Designing a minibinder against an SRPBCC family protein

The starting design was a helical minibinder of 91 residues, set against an SRPBCC family protein from Bacillaceae. Every structure and binding effect described here was predicted by computation, not measured.

Target sequence: MADGFHEKLVDASIEKVWDFVSDLDKWAALVPGYMEHTIISDAESEWKFKVDAVLFRKKIHAKVEIKEWVKPGKVSFTLTGLNEKFTGSGSFQASRLSTHETIVRGRLSISPDSSMGKLITPMIERKVPEMTREFTNNVSDEIERLYSHNL

Starting design: GYEQLKKDMAEALYDHFAKYDKLAAKAKKGLKNGSMSLATIRAKAITLNRAFRASVARVLAKAGLNIDEQFPSGPDDDDLDPQLILKDIRQ

Predicted complex (target, then binder):
């Protein structure tokens, strides 16, 4: 199981953070390697994205299911690989620090379920933290670009 | 068997990561102090990637597997580690 975690202080109110995060179409392109997504329902979407790794560039096709929406500060989800055998889970959390400051926390966990995926577990364990950090930073930076109080 | 293949693959991956991490640290310092160019970093990363892919090919071959079948590559595989290192440095 590969785990990633990253947190960042964001110069925006938790209400603005939630308005951004709760609309998938606003942040979909900020997913590292994003190619496309299709919203199936309130809780279900399908995604394609590229993962650049030391041996190859791989197109990943995944189903995302939202497990919990807790306005204004938590979204949790599961992932299922469609063209690769893996399962995963993750969350986004936001905590108010002040009127205009929010701490955002991104989490992602991935378990490879194929024999080839298990052979490259050390690479996956290295990649998941990098992707978690990159995504959390991308979202945080875009929120600050749009809503920063100190501009 | 498969357990030996897992051990051999893990060894190749961890060896590569150690070399990758050394190169990335040197590159980050070298860009800041002007002692390394982007062209030098790229050339070193290409060499590292080629050595790594050869190592994985040998591991797979011991198990009767072909690297091009298991890890099909695009025309730009020589650029994968260079792109990753340059991205890491810019963060």
């Amino acid at each position: 199981m590969a785990d990633g975690f990253h947190e960042k202080l964001v110069d925006a109110s938790i209400e603005k953070v939630w308005d951004f995060v709760s609309d998938l179409d606003k942040w979909a392109a900020l997913v590292p390697g994003y190619m496309e997504h299709t919203i199936i329902s309130d809780a279900e979407s399908e995604w394609k994205f590229k993962v650049d790794a030391v041996l190859f560039r791989k197109k990943i096709h995944a189903k995302v299911e939202i497990k919990e929406w807790v306005k204004p500060g938590k979204v949790s989800f599961t992932l299922t690989g469609l063209n690769e055998k893996f399962t995963g889970s993750g969350s986004f959390q936001a905590s108010r620090l002040s009127t205009h400051e929010t701490i955002v926390r991104g989490r992602l966990s991935i378990s490879p379920d194929s024999s080839m995926g298990k052979l490259i577990t050390p690479m996956i364990e290295r990649k998941v933290p990098e992707m978690t950090r990159e995504f959390t930073n991308n979202v945080s930076d875009e929120i600050e670009r749009l809503y920063s109080h100190n501009l | 068997g498969y357990e030996q293949l897992k051990k051999d693959m893990a060894e190749a991956l961890y060896d590569h990561f150690a070399k990758y991490d050394k190169l990335a640290a040197k590159a980050k310092k070298g860009l800041k102090n002007g002692s390394m160019s982007l062209a030098t970093i790229r050339a070193k990363a290409i060499t590292l990637n080629r050595a790594f892919r050869a190592s994985v090919a040998r591991v797979l071959a011991k198990a009767g597997l072909n690297i091009d079948e298991q890890f099909p590559s695009g025309p730009d595989d020589d650029d994968l580690d260079p792109q990753l290192i340059l991205k890491d440095i810019r963060q």

The binder's first helix lay along a helical stretch of the target, covering target L119, P122 and M123 and forming a salt bridge with target R126. Its second helix met the target loop bearing V54 and L55, and the following binder loop reached target M116 and I120. The third helix sat by target strand residues D52, A53 and R57.

The first mutant combined L5Q and V56K. Binder L5 had rested on target L119, and binder V56 on target L55. Taken together, the mutations appeared to disfavor binding strongly in the prediction. No reliable pose emerged, plausibly because polar side chains had replaced hydrophobic ones facing two leucines. The starting sequence remained the working design, the one on which further mutants were built.

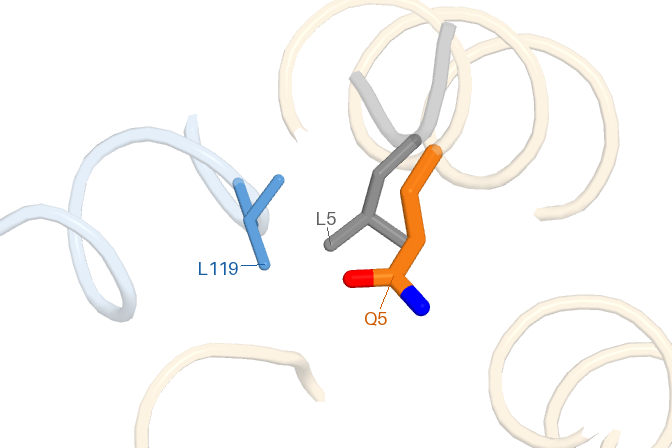
L5Q laid onto the earlier pose beside target L119, with the old side chain gray, the new one orange and the target blue. Only one of the repeated predictions is pictured each time, with dashes for its possible hydrogen bonds; a bond that most other predictions lack is treated as absent in the text.

Next came F52N in the second helix and P82F in the third. F52 had leaned on target V54 and L55, while P82 had no steady partner. All told, the variant was predicted to bind more strongly, and it became the working design. N52 only grazed the loop, F82 made no lasting contact, and binder F17 picked up target V54. These contacts hardly explain the gain, though removing a proline may have steadied the third helix.

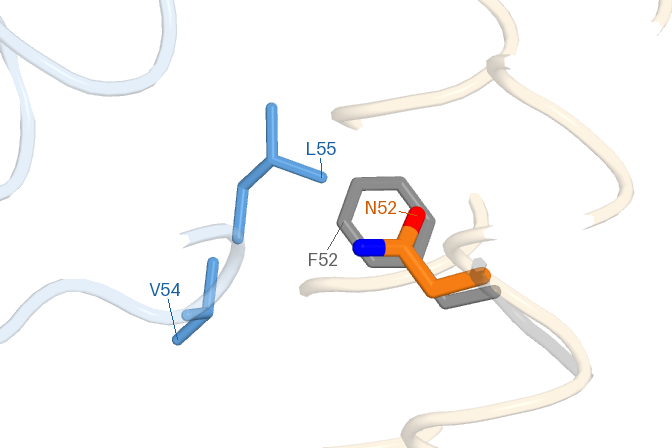
F52N beside target V54 and L55.

Y2F and H16Y altered the first helix. Y2 had touched target S115 and L119, hydrogen bonding to the serine's backbone, and H16 had touched target V54. Introducing both kept the predicted affinity about the same, and neither was retained. F2 lost the hydrogen bond but added target K118 to its packing, while Y16 stayed on V54. The hydroxyl at position 2 therefore seemed dispensable.

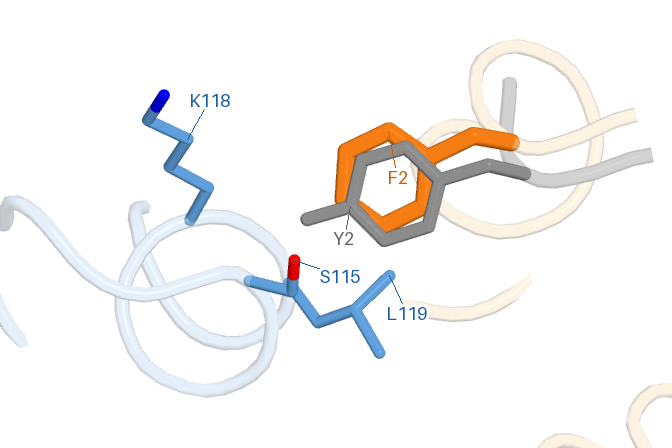
Y2F with target S115, K118 and L119.

Q83E and K87L lay in the third helix, where Q83 had brushed target R57 and K87 had formed a salt bridge with target E134. With these made, the binder was expected to bind about equally well, so the working design stood. E83 paired with R57 but approached the like charge of target D52. L87 had no steady contact, and binder L13 lost target M123. Gains and losses may have cancelled.

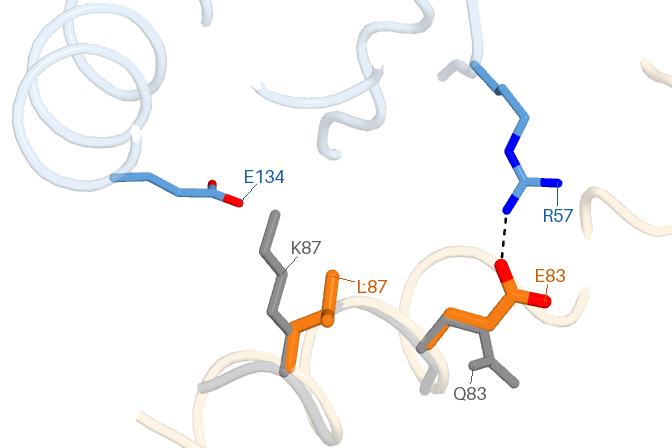
Q83E and K87L with target R57 and E134.

Y2W and L84Q replaced the tyrosine on target S115 and L119 and the leucine on target D52, A53 and V54. The mutant was predicted to bind much as the working design did, and was set aside. W2 kept the packing without the hydrogen bond. Q84 hydrogen bonded to target K127, and binder R53 to the backbone of target L55. New polar contacts perhaps made up for what was lost.

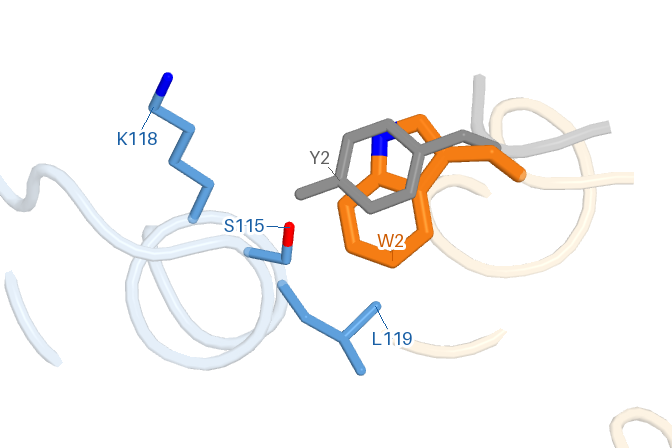
Y2W with target S115, K118 and L119.

L5K and M9E changed two first-helix residues that had both pressed against target L119. In the computation, this variant performed far worse than the working design and was dropped. It could not be placed on the target with confidence. Covering a leucine with charged groups means stripping away their water, a likely cost here and one consistent with the earlier mutant containing L5Q.

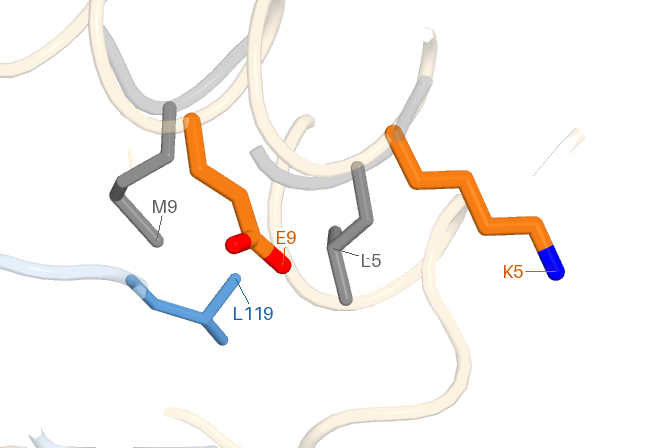
M9E and L5K laid onto the earlier pose beside target L119.

L13F was paired with F71Y. L13 had touched target P122 and M123, and the loop residue F71 had touched target L55, M116 and I120. Taken together, the mutations appeared neutral for predicted binding and were not kept. F13 extended its reach to target L55 and I120, while Y71 lay on target F56 and I120, having left L55 and M116. Broader packing at one position may have offset a loss at the other.

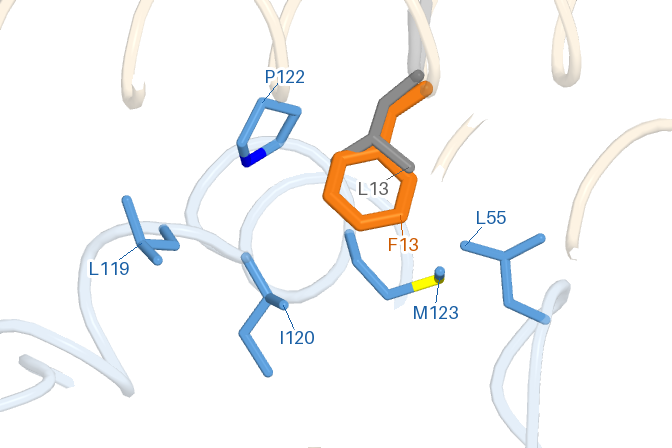
L13F among target L55, L119, I120, P122 and M123.

D76E and L84E followed. D76 had lightly touched target R57, and L84 had covered target D52, A53 and V54. All told, the variant was modelled to bind no differently, leaving the working design in place. E76 still only skimmed R57, while E84 formed a salt bridge with target K127 near the like charge of target E130. Position 84 apparently had both packing and polar options.

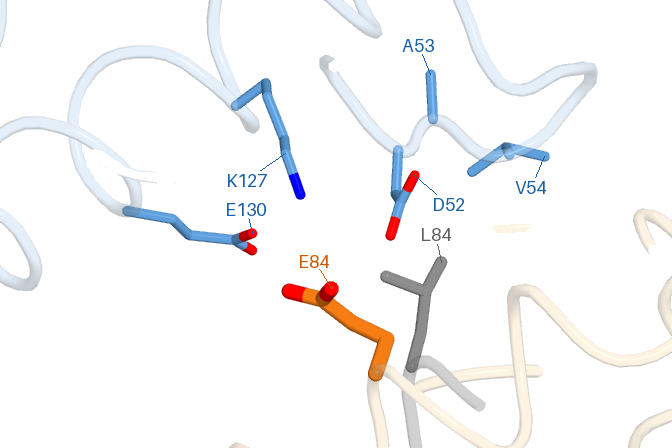
L84E with target D52, A53, V54, K127 and E130.

L13R and D77K replaced a leucine on target P122 and M123 and an aspartate just within reach of target R57. Introducing them sharply lowered the predicted affinity, and they were discarded. The binder adopted a different pose, with R13 pairing with target D52 and touching target V54, and K77 lacking a steady partner. The hydrophobic surface facing position 13 probably could not accommodate a charge.

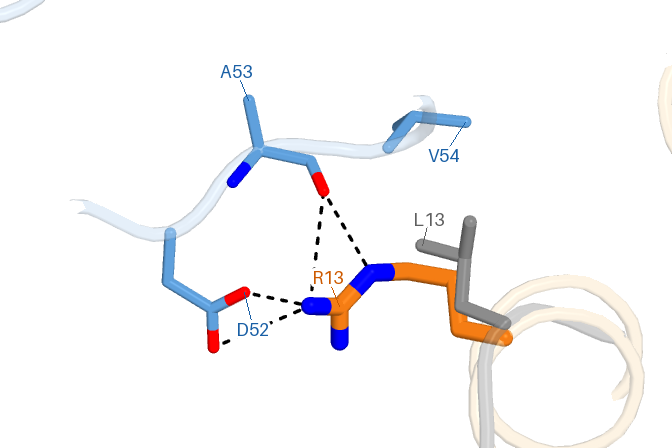
L13R with target D52, A53 and V54, the old binder laid onto the new pose.

L13F was then combined with N52H. L13 had sat on target P122 and M123, and N52 had grazed target V54 and L55. With both made, the binder was expected to bind better, and this became the working design. F13 added target L55 and I120, binder H52 and R53 settled on L55, and binder D81 paired with target R57. Binder F17 lost target V54, and binder L80 lost target D52 and F56. Fuller packing around L55 was a plausible cause, although neither mutation could be credited alone.

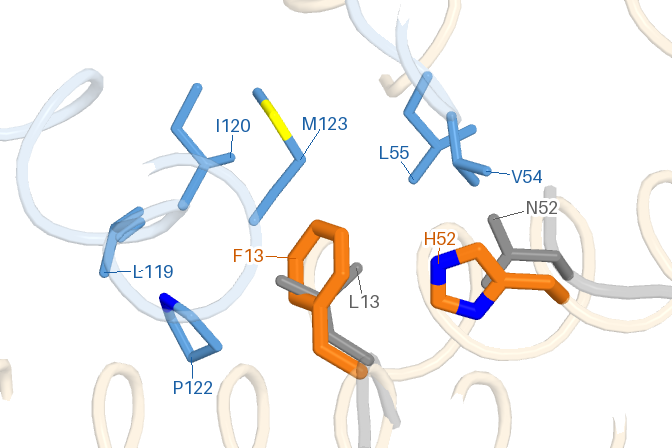
L13F and N52H among target V54, L55, L119, I120, P122 and M123.

A10P and D81E changed an alanine at the edge of target P122 and the aspartate paired with target R57. The mutant was predicted to bind less avidly than the working design and was dropped. P10 packed against P122, but E81 lost the salt bridge, and binder Y2 lost its hydrogen bond to target S115. Proline may have distorted the first helix, or the longer acid may have fitted R57 poorly.

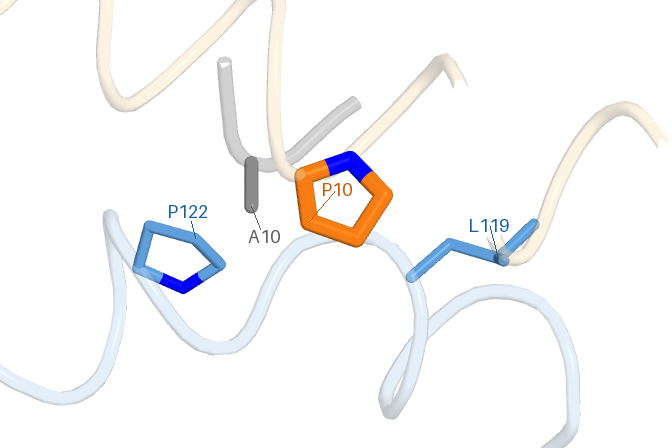
A10P beside target L119 and P122.

F17I and D21V lay a helical turn apart. F17 had spanned target P122, M123 and R126, and D21 had formed the salt bridge to that arginine. Against the target, the variant was computed to perform far worse than the working design, which stood. I17 held only R126, and V21 had no steady contact. Binder Y20 reached R126, but the third helix lost contacts with the target strands. Losing aromatic coverage and a charge pair together probably accounted for the drop.

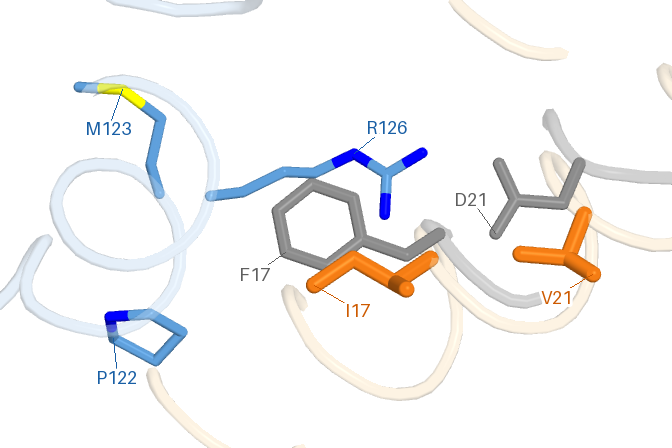
F17I and D21V with target P122, M123 and R126.

F13L came with Q70Y. F13 had linked target L55 with target I120, P122 and M123, while Q70 had rested on target M116. Taken together, the mutations appeared to disfavor binding in the model and were not kept. L13 reached only I120 and P122, and Y70 stayed on M116. Binder R53 left L55, and binder D81 lost its salt bridge. This suggested a benefit from the ring at position 13, though Q70Y might also have mattered.

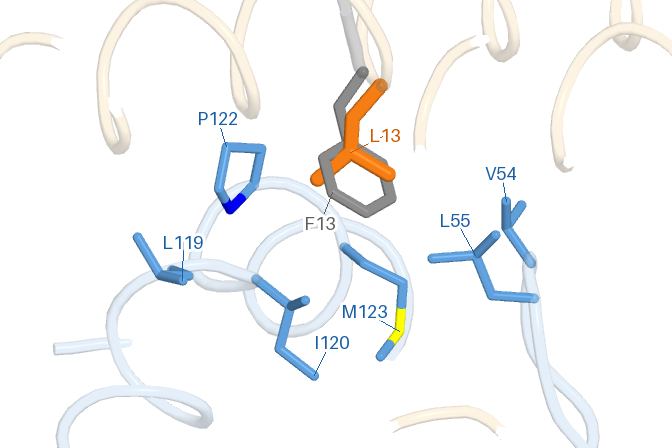
F13L among target V54, L55, L119, I120, P122 and M123.

L65V and L80N replaced a loop leucine that scarcely met target M116 and a third-helix leucine lying against target R57. All told, the variant was predicted to bind about as strongly, and the working design was unchanged. V65 still skimmed M116, and N80 still lay against R57, so neither site seemed to require leucine.

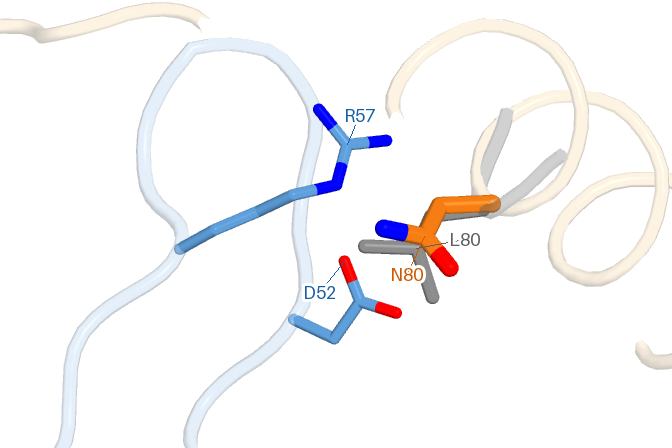
L80N beside target D52 and R57.

F13P and F17I changed the two rings sharing target P122 and M123, of which F13 also touched target L55 and I120, and F17 target R126. Introducing them greatly lowered the computed affinity, and they were discarded. No trustworthy pose was found. The likely causes were lost aromatic packing and a proline interrupting the helix's backbone hydrogen bonds.

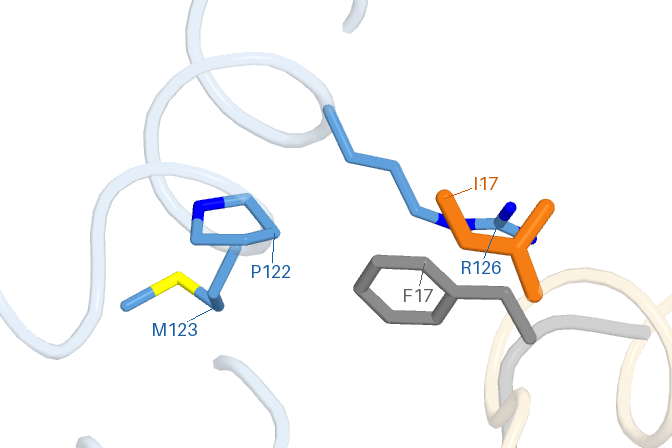
F17I laid onto the earlier pose with target P122, M123 and R126.

L80V and L84I exchanged leucines that had touched target R57 and target D52 and A53, respectively. With these made, the binder was expected to bind about equally well, and neither was carried forward. V80 touched D52 as well as R57, while I84 kept only A53. The same target surface seemed simply to be shared out differently.

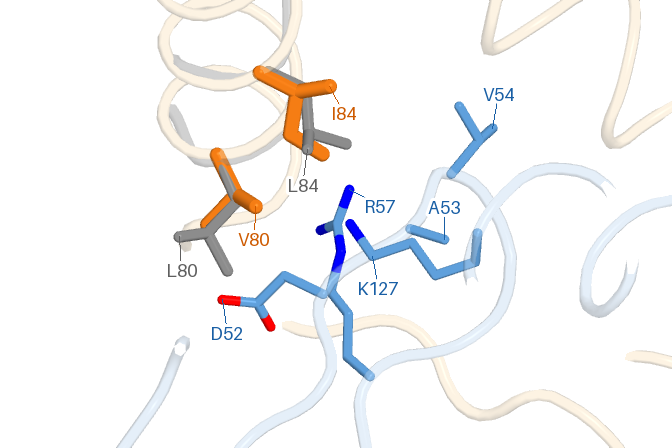
L84I and L80V with target D52, A53, V54, R57 and K127.

Y14L and L80K replaced a tyrosine on target P122 and the leucine on target R57. The mutant was predicted to bind less avidly than the working design and was set aside. L14 still met P122. K80 paired with target D52 but sat near the positive R57, while binder D81 lost its salt bridge and binder L84 its strand contacts. Charge repulsion may have unsettled the third helix, or the smaller residue at position 14 may have covered the proline less well.

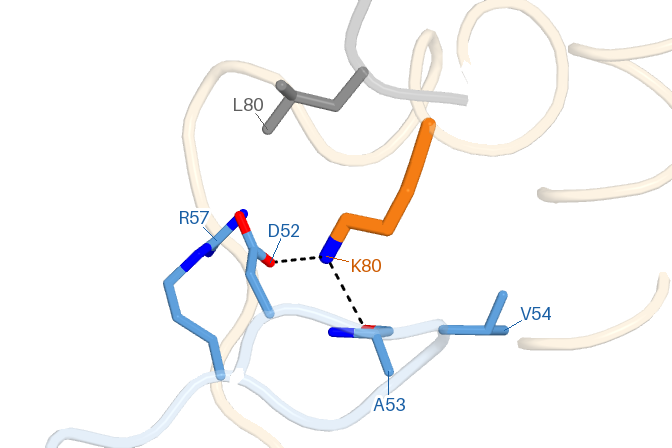
L80K with target D52, A53, V54 and R57, the old binder laid onto the new pose.

R53E and Q70M altered residues that had leaned on target L55 and M116, respectively. In the prediction, the variant performed worse than the working design and was not kept. E53 hardly reached L55, while M70 remained on M116. Binder L80 took over target D52 and A53 from binder L84, and binder D81 lost its salt bridge. Arginine's long hydrocarbon stem probably covered L55 better than glutamate could, though the change at position 70 might have shared the blame.

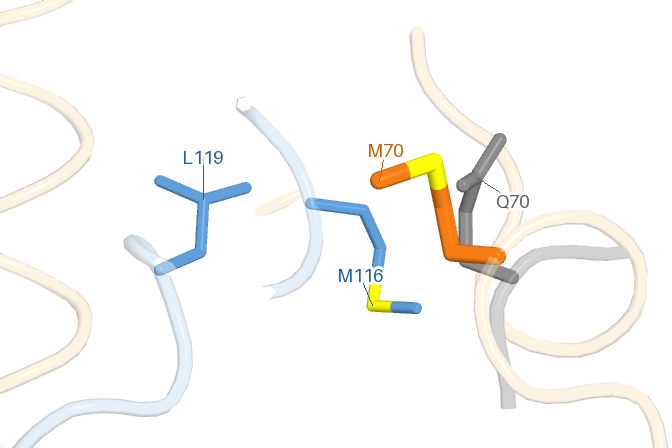
Q70M beside target M116 and L119.

The best design overall thus differed from the start by L13F, F52H (by way of asparagine) and P82F. It was predicted to bind far better than the starting design, with a confidently modelled interface.

Final design: GYEQLKKDMAEAFYDHFAKYDKLAAKAKKGLKNGSMSLATIRAKAITLNRAHRASVARVLAKAGLNIDEQFPSGPDDDDLDFQLILKDIRQ

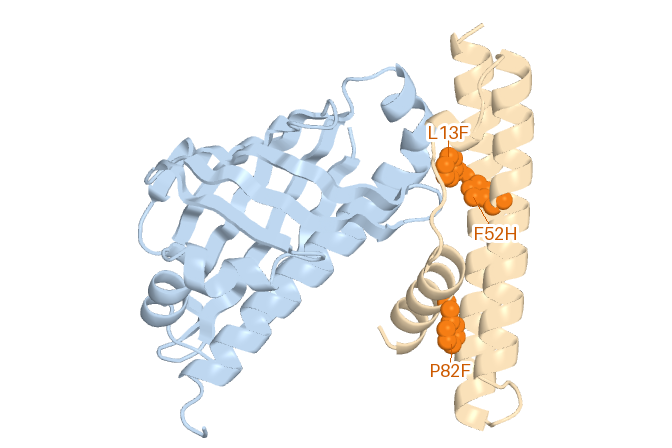
The whole final complex, with the target pale blue, the binder pale orange and the side chains that differ from the start as orange spheres.

Because mutations came in pairs, the lessons for single positions remained inferences. Above all, the predictions favored a hydrophobic face on the binder's first helix: L5 and M9 over target L119, F13 reaching from target L55 to I120, P122 and M123, and aromatic Y14 and F17 around target P122. At the end of that face, an acidic D21 paired with target R126.

The favored design also surrounded target L55 with binder H52, R53 and V56, covered target M116 with binder Q70 and F71, and paired binder D81 with target R57. Binder position 2 accepted other aromatics, position 84 accepted hydrophobic, polar or acidic side chains, and position 80 accepted smaller uncharged ones. The predictions argued against polar or charged replacements at binder positions 5, 9, 13 and 56, proline within the first helix, smaller side chains in place of its central rings and, more tentatively, an acid at position 53 or a positive charge beside target R57.